The starting design is a 113-residue nanobody set against a bacterial nucleotidyl transferase of the AbiEii/AbiGii toxin family. All structures here are computed, and every effect on binding is inferred from those models rather than measured. Residues are numbered sequentially along each chain, not by an antibody scheme.

Target: MTLNYSKHKAILLQMLKDIYSDPVLAINLGFKGGTAAMLFYDLNRNSVDLDFDLLDGTKGSEVFEKLQKITANYGKVTESRIKRFNLFNVISYATGEPKIKVEVNRRNFGSRYEMKTIFGISMLVMVPEDMFAHKLMAKFVKL

Starting design: EVQLVESGGGVVQPGGSLRLSCVASRISYSLLIMAWYRQTPGNQRDWLATIILNGISAYADSVKGRFTVSRDNAKNTVYLQMNSLRPEDTALYYCRDRQGDYWGQGTLVTVSS

Predicted complex (target, then binder):
């Protein structure tokens, strides 16, 4: 699993580079969730997916089509959906490995973002305070 | 509270150029995401371009290749360079701070022979 997790993480990082190299995606996506927490805020998590907020609600269809094209370069697309409150693509890059879900939340919660850089690519990333607040709210809803 | 002031509008002939400026004041945070819109009478504001803090930018198809957004962070200023202007570019032009959702009052551009 250590070797396979390292390969999975490398794929996530390459996908992030492809996504944030596209100017339309770069201005319209705020990176969040477990992978953002792991990469930028040194939180000890084994995240396998990419999660984003849509920063301009009018751009949902264009963002979806661009993400679909990017994710298709990494494996077999097993699911691809655009919905009122989210959109996502799921890909399988190898049999027996975790699939990667690339999901965009289309709801506006007023979250805050900051510019972060990794491996020479700049990203809009949700501030850690808001990521913690979202995690806390999710725990209360499950109770 | 951020205050945005646009300038540089005016009357220009088709094929001409103008450079708009948007100066921000009363800033308590970085201007992370700045955008330009335009509006004609009776219509909604149309998005034109967005630029983020490090200069990455994107454009509406209608202006791509003719308009260029740029910024001078030391001056808290965002620019819109408009080239090859057409009569359909006639509009009131607004800048917007998307983080705080603040708008300027607009600057008028008229493209007419």

The binder's CDR2 residues T50, I52, I56 and A58 cover a hydrophobic helical patch formed by the target's P23, V24 and I27. I52 also reaches the neighbouring strands, as do N54 and the CDR1 residues L32 and I33, together meeting the target's Y113, M115, S122 and L124. Framework W47 rests on the target's K59, and R98 of CDR3 meets the same loop at L55 and D56.

The first mutant is R98M. The arginine hydrogen-bonds to the target's L55 backbone and lies against D56. Under R98M, predicted binding is far worse than for the starting design. No reliable pose emerges, possibly because methionine cannot donate the hydrogen bond that secures this loop.

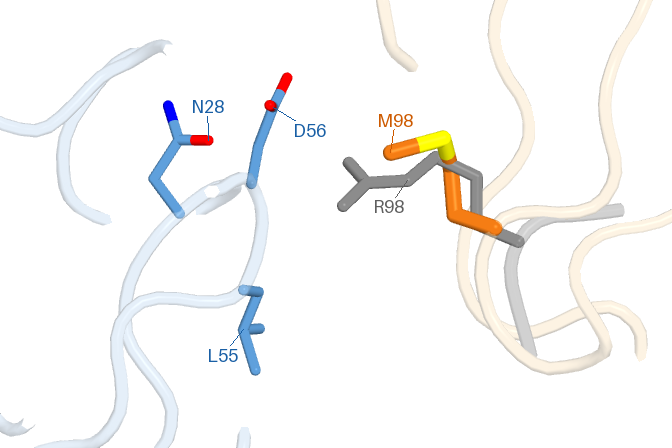
R98M near the target's N28, L55 and D56, with the old side chain gray, the new one orange and target residues blue. Only one of the repeated predictions is pictured each time, with dashes for its possible hydrogen bonds; some don't hold up in repeat predictions, and the text doesn't count them.

I33L/N54L/A58N alters three contacts: I33 touches the target's L124, N54 touches M115 and hydrogen-bonds to S122, and A58 sits on P23, V24 and I27. With this variant, modelled affinity falls sharply. Its placement is uncertain. Losing a hydrogen bond or putting an amide on a hydrophobic patch could each be costly, but the edits cannot be separated.

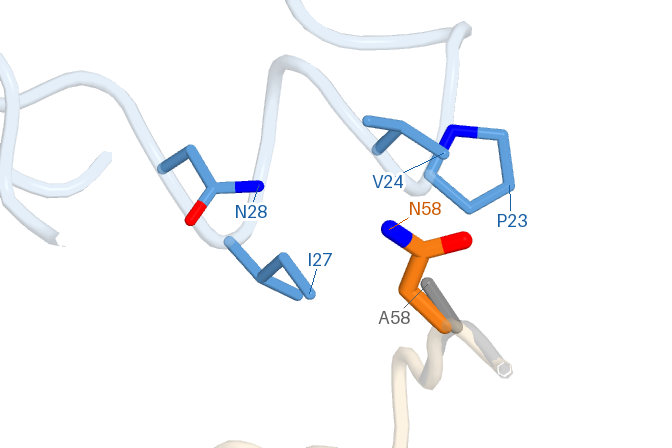
A58N, overlaid on the earlier pose, with the target's P23, V24, I27 and N28.

S57K replaces a CDR2 serine that only grazes the target's P23. The computed effect on affinity is strongly detrimental. The model finds no settled complex, which so marginal a contact does not explain.

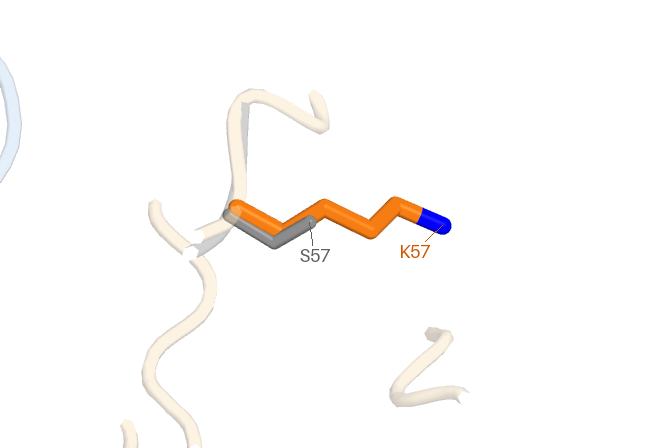
S57K, with no target residue close enough to be drawn.

A58F puts an aromatic ring where a methyl group meets the target's P23, V24 and I27. Under A58F, binding is expected to be much worse. No dependable pose results, and the likely reason is too little room against the helix.

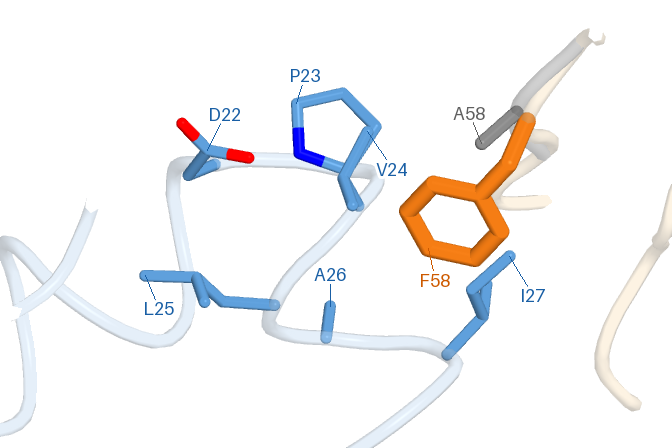
A58F, overlaid on the earlier pose, with target residues D22 through I27.

In L32Y/I52K/A58G, the old leucine touches the target's Y113 and L124, the isoleucine spans I27, M115 and L124, and the alanine lies on the helix. This variant's predicted affinity drops far below that of the best design so far. Its contacts cannot be modelled with confidence. A charge buried at 52 is a plausible culprit, though the added bulk at 32 or the lost methyl at 58 may matter too.

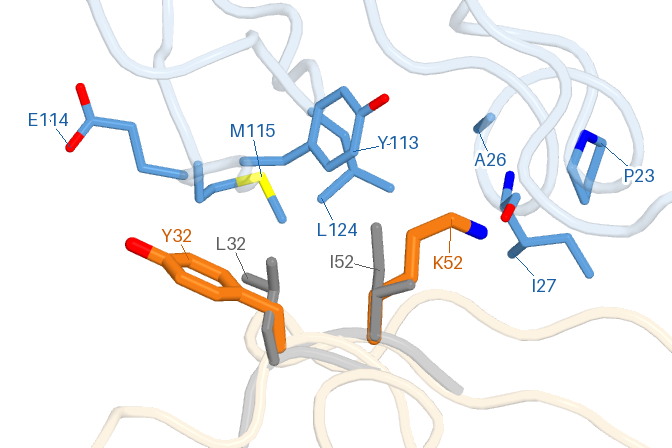
I52K and L32Y, overlaid on the earlier pose, near the target's I27, Y113, M115 and L124.

T50L enlarges a threonine that rests on the target's I27. The expected effect on affinity is severely detrimental. The binder has no clear placement, perhaps because leucine takes up more space and lacks the hydroxyl.

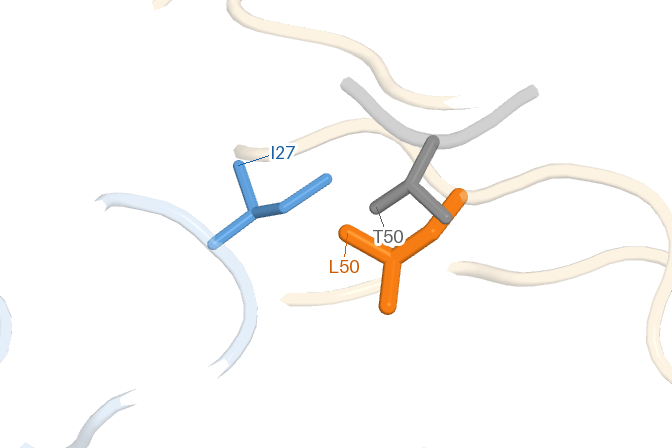
T50L beside the target's I27.

T50V keeps the shape of that same threonine against I27, exchanging its hydroxyl for a methyl. Under T50V, computed binding is far worse, again without a trustworthy pose. Size alone therefore cannot account for both results. The hydroxyl may matter, although it has no evident partner on the target.

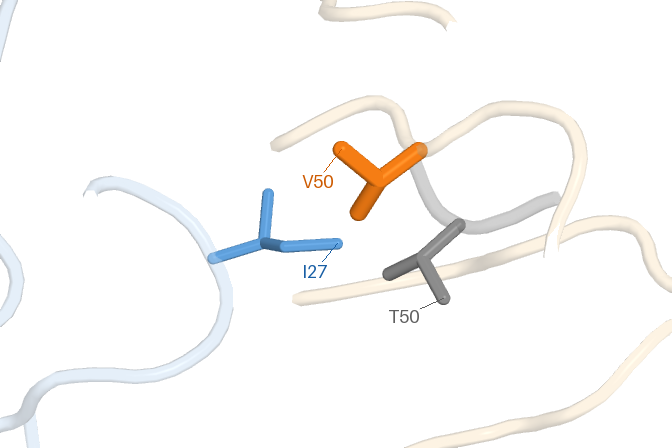
T50V beside the target's I27.

A58Y returns to the alanine on the target's P23, V24 and I27. Modelled affinity decreases steeply with this variant. As with phenylalanine, no firm pose appears, consistent with a space too shallow for a ring.

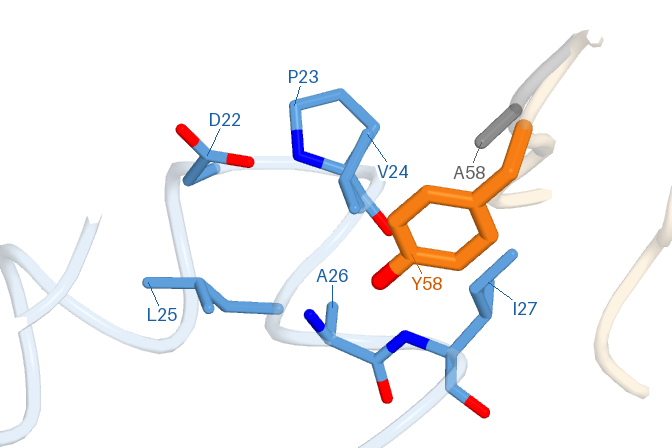
A58Y, overlaid on the earlier pose, with target residues D22 through I27.

I52F changes the residue bridging the target's I27, M115 and L124. The predicted effect is highly detrimental. The complex is left ill-defined, suggesting that hydrophobicity is not enough and a flat ring fits this junction poorly.

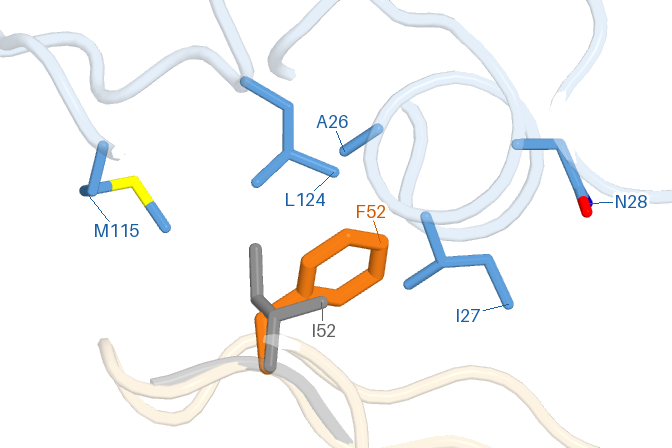
I52F, overlaid on the earlier pose, among the target's A26, I27, N28, M115 and L124.

N54D gives a negative charge to the residue that touches the target's M115 and hydrogen-bonds to S122. Under N54D, expected binding is much worse. No convincing pose remains. Aspartate cannot donate a hydrogen bond and may be costly to desolvate beside methionine; like leucine earlier, it removes the neutral amide.

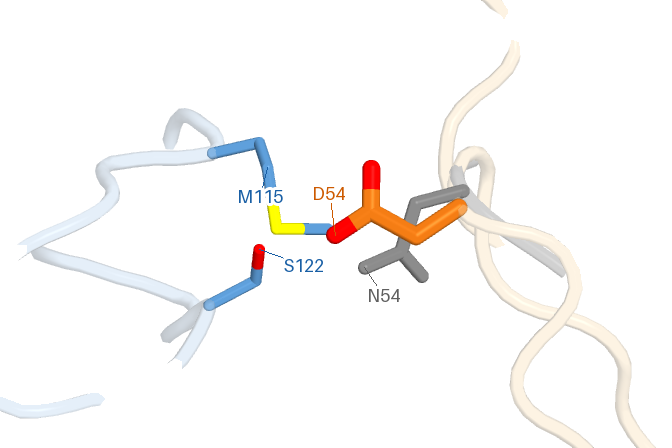
N54D, overlaid on the earlier pose, with the target's M115 and S122.

G100Y adds a side chain to a CDR3 position with no steady target contact. This variant's predicted affinity increases, and it becomes the best design so far. The tyrosine only brushes the target's R112. Aromatic rings pair well with arginine, but the contact is so light that stiffening of the loop may also contribute.

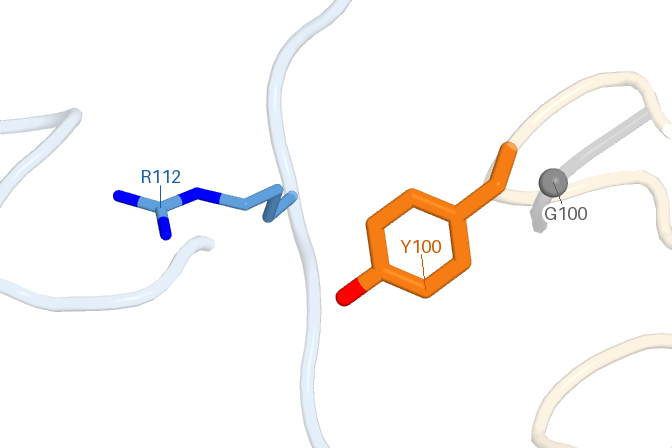
G100Y near the target's R112.

I56V, made on the G100Y design, shortens a residue that now touches the target's P23 and A26. The modelled effect is beneficial, and the edit is kept. Valine retains only the contact with P23. The contacts do not explain the gain, though a smaller group may let CDR2 settle more easily on the helix.

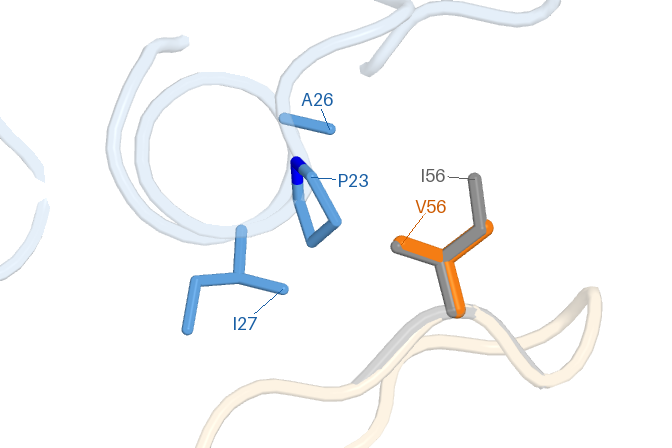
I56V with the target's P23, A26 and I27.

S28T/S30T/I33R changes two CDR1 serines that make no lasting contact and the isoleucine on the target's L124. Under these edits, computed binding is better, and all three are carried forward. The threonines stay clear of the target. R33 keeps the L124 contact, lies against L55 and hydrogen-bonds to its backbone, while the binder's Q99 and Y100 now press on the target's R112. Arginine suits a site with both hydrophobic surface and a backbone acceptor, but its share of the gain is not isolated.

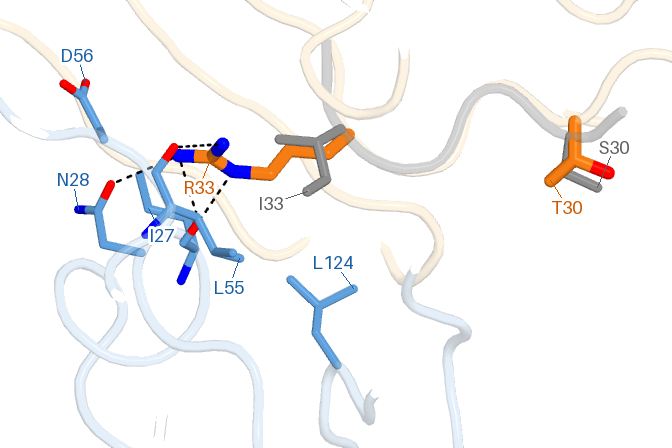
I33R and S30T, with the target's I27, N28, L55, D56 and L124.

T30S/S57A/R98K alters a threonine away from the interface, a serine skimming the target's P23 and I27, and an arginine that now forms a salt bridge with D56 as well as its hydrogen bond to L55. Predicted affinity roughly matches the best design so far, and the edits are not adopted. S30 and A57 behave like the residues they replace. K98 keeps the salt bridge but loses the hydrogen bond, and Q99 and Y100 lose their packing on the target's R112. Those contacts may be dispensable here, unless the edits offset one another.

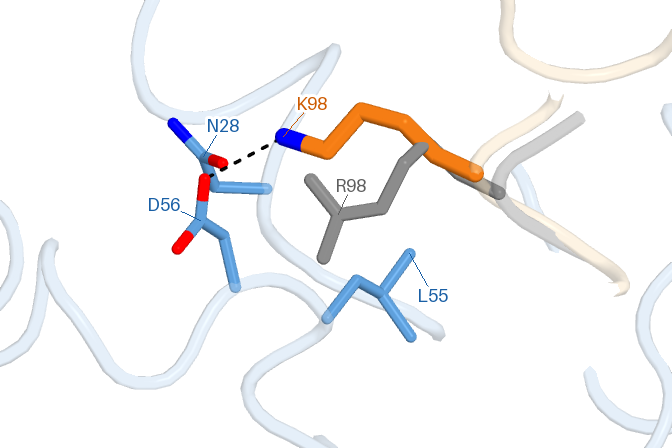
R98K with the target's N28, L55 and D56.

R98M is now made on the design carrying R33, where R98 engages the target's L55 backbone and D56. The expected effect on affinity is beneficial, and the edit is kept. Methionine simply rests against D56, with neither polar bond. A likely reason for the reversal from the first mutant is that R33 now holds the L55 backbone, so a second positive charge nearby is redundant or even repulsive. The other intervening edits may also play a part.

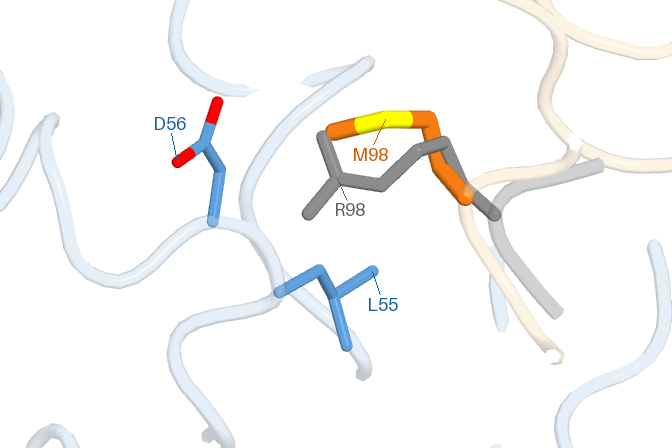
R98M with the target's L55 and D56.

The best design overall is S28T/S30T/I33R/I56V/R98M/G100Y, with a confidently modelled interface and far better predicted binding than the start. In it, the binder's L53 also touches the target's M115, and Q99 hydrogen-bonds to the Y113 backbone. N54 stays on M115 without its bond to S122.

Final design: EVQLVESGGGVVQPGGSLRLSCVASRITYTLLRMAWYRQTPGNQRDWLATIILNGVSAYADSVKGRFTVSRDNAKNTVYLQMNSLRPEDTALYYCRDMQYDYWGQGTLVTVSS

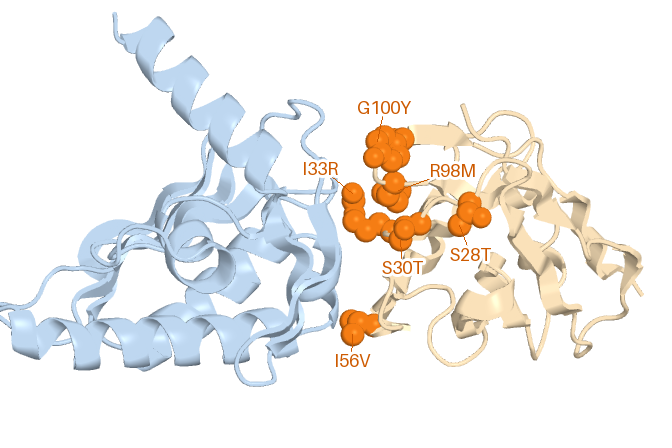
The final complex, with the target pale blue, the binder pale orange and side chains that differ from the start as orange spheres.

For this target, the predictions favor compact side chains over the helix at P23, V24 and I27: threonine at binder position 50, valine at 56 and alanine at 58. They favor isoleucine at 52 between helix and strands, and a neutral asparagine at 54 beside M115, with L32 and W47 retained on the target's L124 and K59. The target's L55 backbone appears to want a hydrogen-bond donor, best supplied by arginine at 33, which seems to free 98 for methionine. Tyrosine is preferred to glycine at 100.

The predictions disfavor rings at 52 or 58, leucine or valine at 50, aspartate at 54, lysine at 57, and methionine at 98 without another donor for L55. These were tested on the starting design, and position 98 shows that a preference can change once the surrounding residues do.